User: The target is a type II toxin-antitoxin system PemK/MazF family toxin from Bacillales.

Target sequence: MGLEVGDVYWFEVFYPSTNETERRPVLIYEIEGNNVILASFAAISSSEIEDFDGKYDKWKSPIFMWKEAGLSKESFVKSNCLAQVEESAFLDKDFMGSLTRSDFRNAKRKINEFLDSGDDSW

Starting minibinder: MFKFKISKNMSFSELLYYILKYIKRHRLSKKDAKRLLREVKAQMGGDYDEELFEIVEDFISALQ

Predicted complex (target, then binder):
């Protein structure tokens, strides 16, 4: 199974703030490396944006075409909840679908904004 | 045609969300969504990041 940027997978996500692991959809936003191939991903949540300027909500990017991503309802990429693992970690994971070009561009823009902000992940 | 007012306090993210949400909730055709975008561009007078409009155009292109 080939991993591609824009893909959405079910994955067991570790949350450092709560020290819990949850099975969540994740967006593959970058694949890089030459000797070891690394997949960078962002967590996806169905929690709505309540305050666009809020500490956490400002990092949410909507997925409007959620059916194409294999999601059951309108969802959001959490652009501050990023992690990186070896590509091989997805070999036994369930592929859900892919973001549309528009939804991915929006999410990637917000991820890049977060990375440039210097804020802590999670 | 559309009464779609832009608040000067809207961020890029708010504006993008509002535009795309409107298109989807009202089930606008590709033609009507393009017209809405032209009206939004006229209201903004070029004061916003071009990437906003590129993302909206990508969304419109994917409409049925």
């Amino acid at each position: 199974m080939g991993l591609e940027v824009g893909d959405v997978y079910w994955f067991e996500v570790f949350y450092p703030s709560t020290n819990e692991t949850e099975r969540r959809p994740v967006l593959i936003y970058e694949i890089e490396g030459n000797n070891v191939i690394l997949a960078s991903f962002a967590a996806i949540s169905s929690s709505e944006i309540e305050d666009f300027d809020g500490k956490y909500d400002k990092w949410k990017s909507p997925i409007f075409m959620w059916k194409e991503a294999g999601l059951s309802k309108e969802s959001f990429v959490k652009s501050n909840c990023l992690a990186q693992v070896e590509e091989s970690a997805f070999l036994d994971k369930d592929f859900m679908g892919s973001l549309t070009r528009s939804d991915f561009r929006n999410a990637k823009r917000k991820i890049n904004e977060f990375l440039d902000s210097g804020d802590d992940s999670w | 045609m559309f009464k779609f007012k832009i608040s000067k306090n809207m961020s890029f993210s708010e504006l993008l969300y509002y535009i795309l949400k409107y298109i989807k909730r009202h089930r606008l055709s590709k033609k009507d969504a393009k017209r809405l975008l032209r009206e939004v561009k006229a209201q903004m007078g070029g004061d916003y990041d071009e990437e906003l409009f590129e993302i909206v155009e990508d969304f419109i292109s994917a409409l049925q």

Expert: All structures and binding effects here are model predictions, and experiments might show something different.

User: What does S13D+L16Q+Y17F do?

Expert: It is predicted to leave stability about unchanged, so the starting design remains the current lead. In the binder's helix 1, D13 trades serine's hydrogen bond to target K110 for salt bridges with R109 and K110. Q16 hydrogen-bonds to target N106, where leucine rested. F17 keeps tyrosine's contacts with target F52, P62 and F64 and adds F76. Losses elsewhere, including binder D58's salt bridge to target R101, may offset these gains.

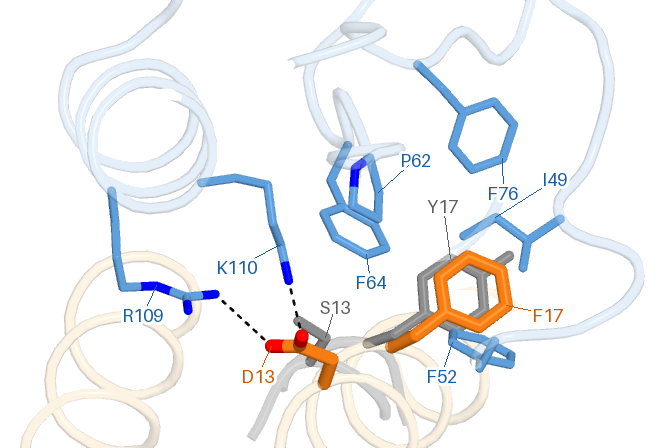
Y17F and S13D near target F52, F64, R109 and K110, with old side chains gray, new ones orange and target residues blue. Throughout, dashed lines are the polar contacts of just the one model drawn; only those that persist from model to model count as bonds in the text.

User: How about S13L+E14P+I55L+D58P?

Expert: This candidate is predicted to destabilize the complex, and it has no reliable placement on the target. Leucine cannot make S13's hydrogen bond, and proline cannot replace D58's salt bridges to target R101 and R105. The prolines may also distort helices 1 and 3, which carry the binding face.

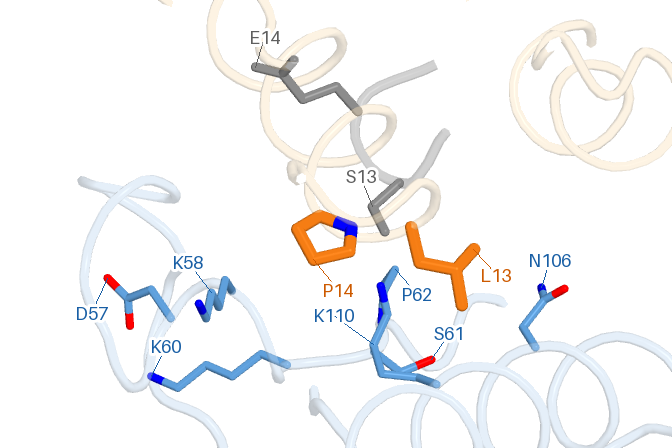
S13L and E14P, shown with target P62, N106 and K110.

User: And L16A+Y17Q+E54Q+F59L?

Expert: These substitutions are predicted to destabilize the complex, leaving the binding geometry uncertain. The binder gives up the rings of Y17 and, in helix 3, F59, both of which lie against target F64. It also loses the charge pairing E54 with target R105. Reduced hydrophobic contact is a plausible cause.

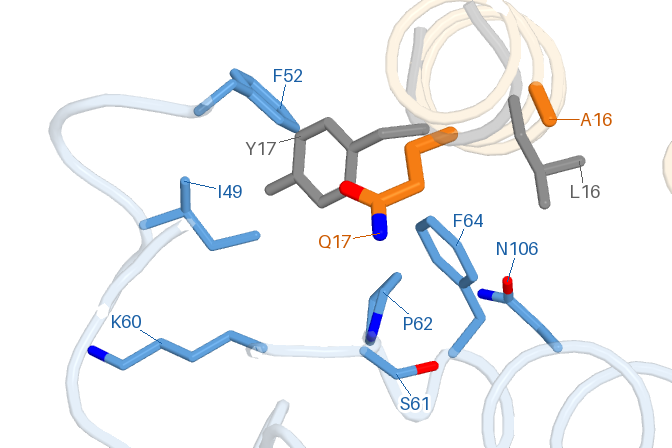
Y17Q and L16A laid onto the earlier design's pose, near target F52, F64 and N106.

User: What happens with F12L+L16E+Y17Q+D58A?

Expert: Destabilization is predicted, with no dependable pose. In the current lead, F12 in helix 1 leans on target R109, L16 on N106 and Y17 on the hydrophobic patch around F64. Making the latter pair polar while removing D58's charge probably weakens the grip of both helices.

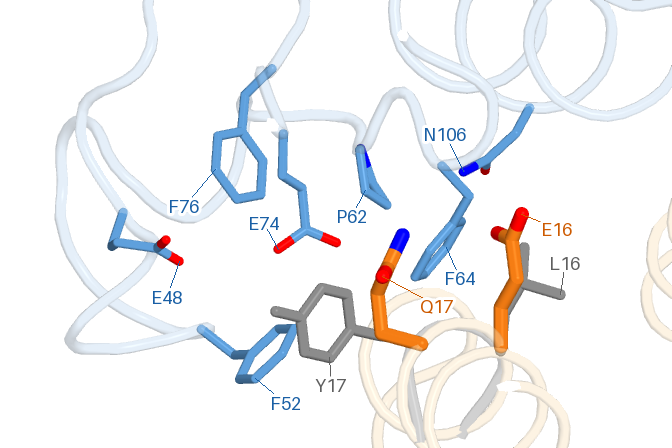
Y17Q and L16E superimposed on the earlier design's pose, beside target F52, F64 and N106.

User: What about Y17I+F59N?

Expert: The pair is predicted to destabilize the complex, and how it would dock is unclear. Isoleucine is hydrophobic but lacks tyrosine's broad face, while asparagine seems poorly suited to F59's place against target F64 and M65. Either could be responsible.

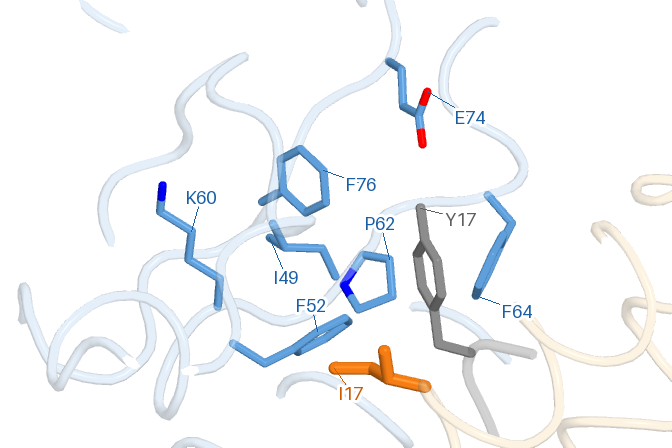
Y17I with target F52, P62, F64 and F76.

User: How does E14V+K21Y+I55K+F59W fare?

Expert: It is predicted to destabilize the complex and yields no trustworthy pose. Tyrosine cannot keep the salt bridge from K21, in helix 1, to target E74. Lysine replaces I55, which fits against target R105 and N106, so it may meet charge repulsion. Tryptophan could also crowd F59's site.

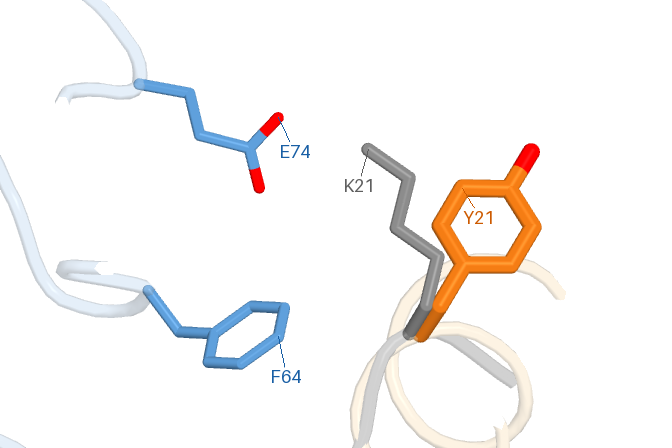
K21Y laid onto the earlier design's pose, next to target F64 and E74.

User: What is the effect of E14L+L20F?

Expert: The complex is predicted to be destabilized, with the binder's position unresolved. In the current lead these helix 1 residues touch target F52 and F64, respectively. Phenylalanine may be too rigid and bulky at position 20, although the contacts do not establish a cause.

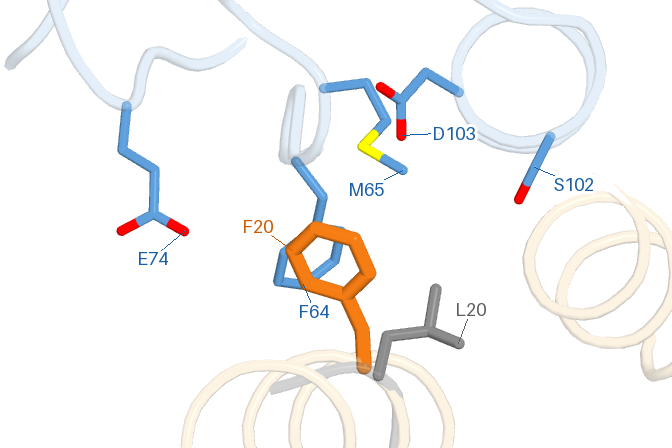
L20F superimposed on the earlier design's pose, near target F64 and M65.

User: And S13D+E14K+L20M+D58E?

Expert: This candidate is predicted to stabilize the complex greatly and becomes the current lead. D13 forms salt bridges with target R109 and K110, despite the like charge of E113 nearby. K14 still touches target F52, flexible M20 takes leucine's place against F64, and the longer E58 keeps the salt bridges to R101 and R105. Binder Y17 also reaches target F76. S13D brought no net gain alongside L16Q+Y17F, so the credit belongs to this combination as a whole.

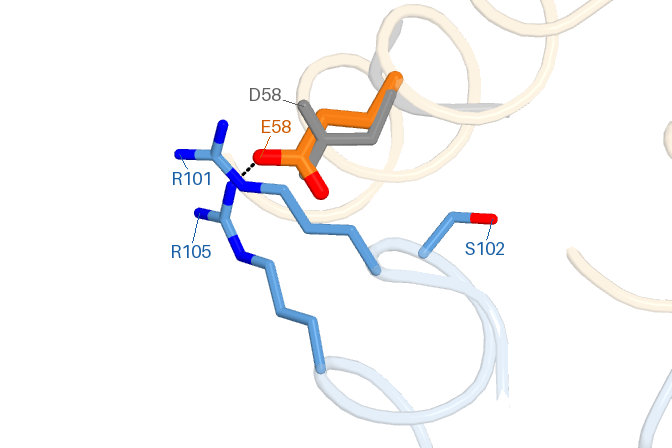
D58E with target R101, S102 and R105.

User: What does D13H+K21L+E51T+F59Y do?

Expert: It is predicted to destabilize the complex severely, and no convincing pose emerges. The binder loses D13's negative charge beside target R109 and K110, and K21's positive charge beside E74. Tyrosine adds a hydroxyl at F59's largely nonpolar site. E51, in helix 3, only grazes the target in the current lead, so its replacement may matter less.

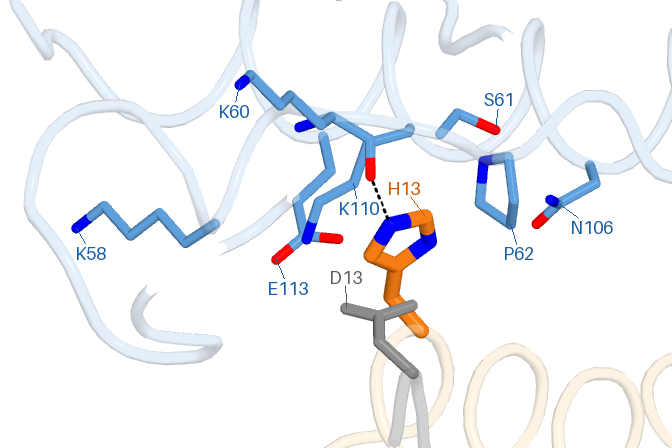
D13H, shown with target N106, K110 and E113.

User: How about M1Q+E54I?

Expert: These substitutions are predicted to stabilize the complex, giving a new current lead. Position 1, at the binder's N-terminus, has no lasting target contact before or after. In helix 3, I54 trades a salt bridge with target R105 for packing against it. Arginine's hydrocarbon stem can suit a nonpolar neighbor, which may explain the gain, though M1Q could contribute. Binder I55 also regains a backbone hydrogen bond to target S102, present in the starting design.

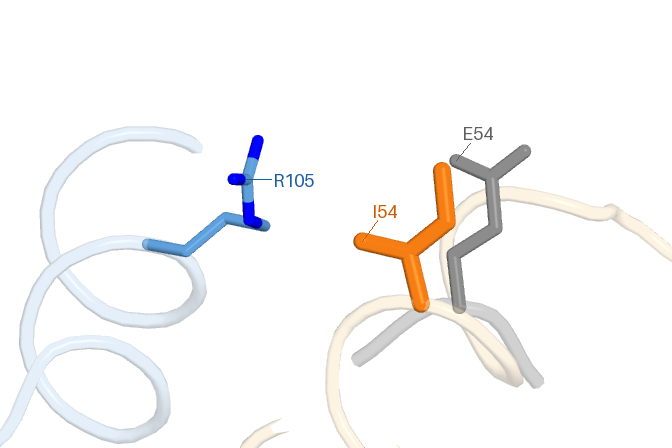
E54I beside target R105.

User: What happens with Y18A+K24Q+A42V?

Expert: Stabilization is predicted, and this candidate becomes the current lead. Q24, in helix 1, keeps lysine's hydrogen bond to the backbone of target F64 and now also nestles against that residue. Position 18 in helix 1 and position 42 in helix 2 make no persistent target contact, so any effect is probably indirect. Elsewhere, binder D13 meets target F52, K14 pairs with target D53, and binder A62 touches target M65, suggesting a slightly closer fit.

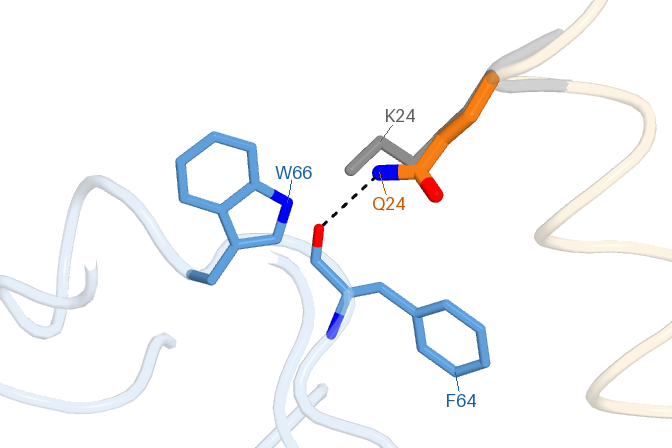
K24Q with target F64 and W66.

User: And D13N+M20R+I54P?

Expert: A large destabilization is predicted, without a credible docked arrangement. Asparagine resembles D13 in shape but cannot form its salt bridges. Arginine brings a charge to M20's hydrophobic contact with target F64, and proline may disrupt helix 3 where I54 meets target R105.

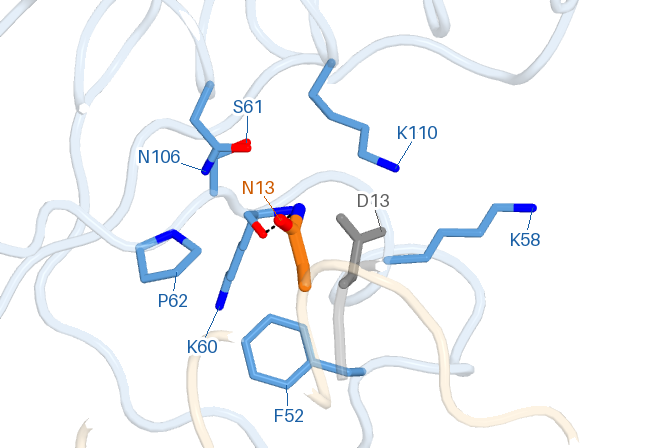
D13N, shown with target F52, N106 and K110.

User: What about K14E+L16N+K34R?

Expert: This combination is predicted to destabilize the complex strongly. E14 still touches target F52 but loses the salt bridge to D53. N16, polar and less favorable in a helix than leucine, no longer holds against target N106. Binder F12 and E51 also lose their packing against target R109. Position 34, in helix 2, stays out of steady contact.

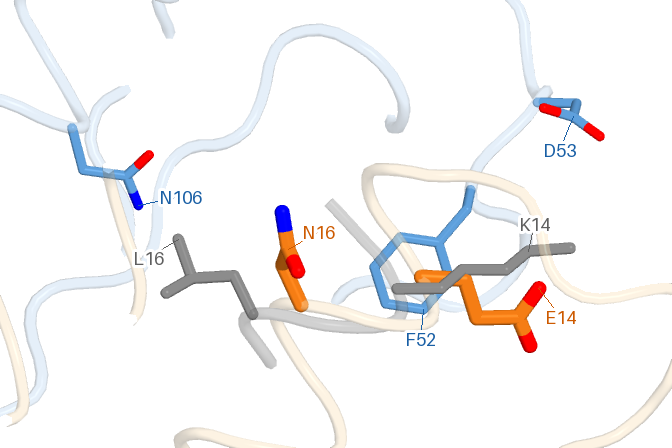
K14E and L16N near target F52, D53 and N106.

User: How does F12Y+D13N+Q24E+E51V fare?

Expert: The complex is predicted to be heavily destabilized, and the pose becomes unreliable. Binder F12, D13 and E51 all contact target R109 in the current lead, so this reshapes its surroundings and removes negative charge there. Q24E also removes the side-chain hydrogen-bond donor that could serve the backbone of target F64.

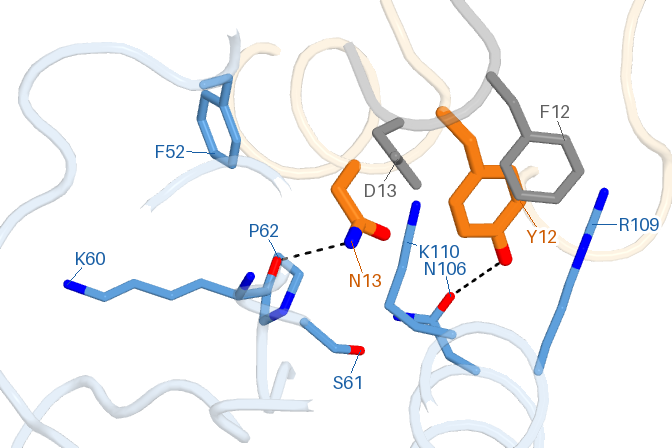
D13N and F12Y with target F52, R109 and K110.

User: What is the effect of F12Y+Y17E+F59M+A62M?

Expert: It is predicted to destabilize the complex sharply, with no well-defined binding mode. Glutamate puts a charge where Y17 covers target F52, P62 and F64, a likely penalty. In helix 3, the binder also loses F59's ring and enlarges A62, both beside target M65.

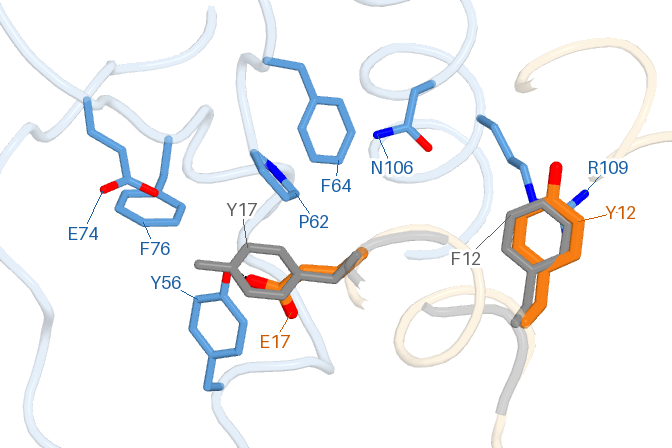
Y17E and F12Y, shown with target P62, F64, F76 and R109.

User: And F4I+K14E+V56A?

Expert: Stability is predicted to stay about the same, and the current lead is kept. Binder positions 4, in a loop, and 56, in helix 3, have no sustained target contact. E14 retains the contact with target F52 but loses the D53 salt bridge, and the packing of binder L16 and Q24 against the target lapses. The salt bridge therefore looks dispensable, pointing to L16N, K34R or their combination with K14E for the earlier loss.

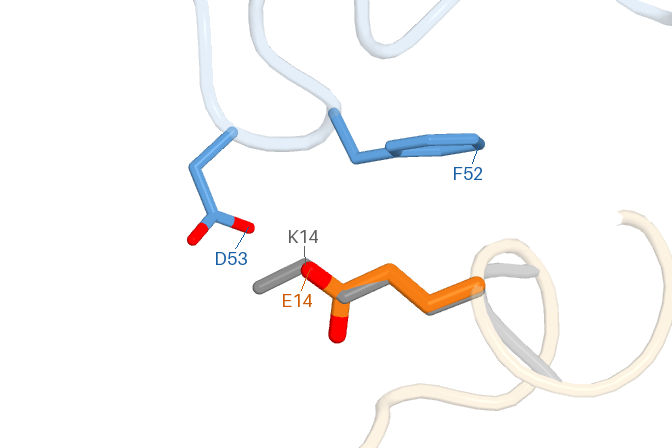
K14E beside target F52 and D53.

User: Which design is best overall, and what does this target want?

Expert: The best carries M1Q+S13D+E14K+Y18A+L20M+K24Q+A42V+E54I+D58E. It is predicted to stabilize the complex greatly relative to the start, with a confidently modelled interface.

Final sequence: QFKFKISKNMSFDKLLYAIMKYIQRHRLSKKDAKRLLREVKVQMGGDYDEELFIIVEEFISALQ

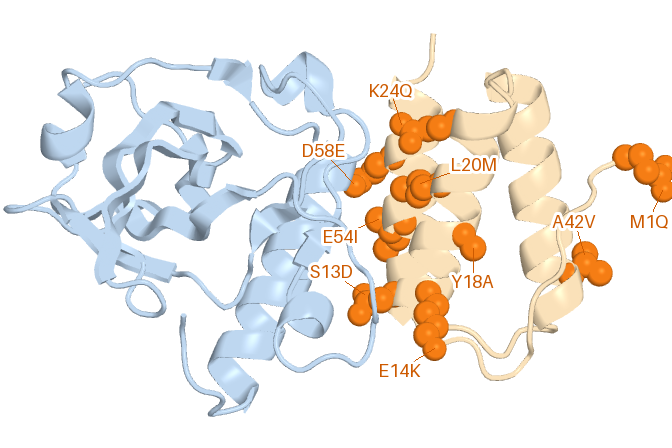
The whole final complex, with the target pale blue, the binder pale orange and side chains that differ from the start as orange spheres.

The predictions favor hydrophobic cover for target F52, P62, F64 and M65. On the binder, that means an aromatic ring at 17, methionine or leucine at 20, and phenylalanine at 59. Around this patch, they favor K21 for target E74 and Q24 for the backbone of F64, while position 14 accepts either lysine or glutamate.

Along the target's basic helix, they favor acidic groups mixed with nonpolar packing: binder D13 for R109 and K110, E58 for R101 and R105, F12 against R109, and L16, I54 and I55 around R105 and N106.

The predictions argue against prolines in the contacting helices, losing the ring at 17, replacing F59, neutralizing D13, or putting a positive charge at 20 or 55. Every candidate combines substitutions, so each of these individual preferences is an inference.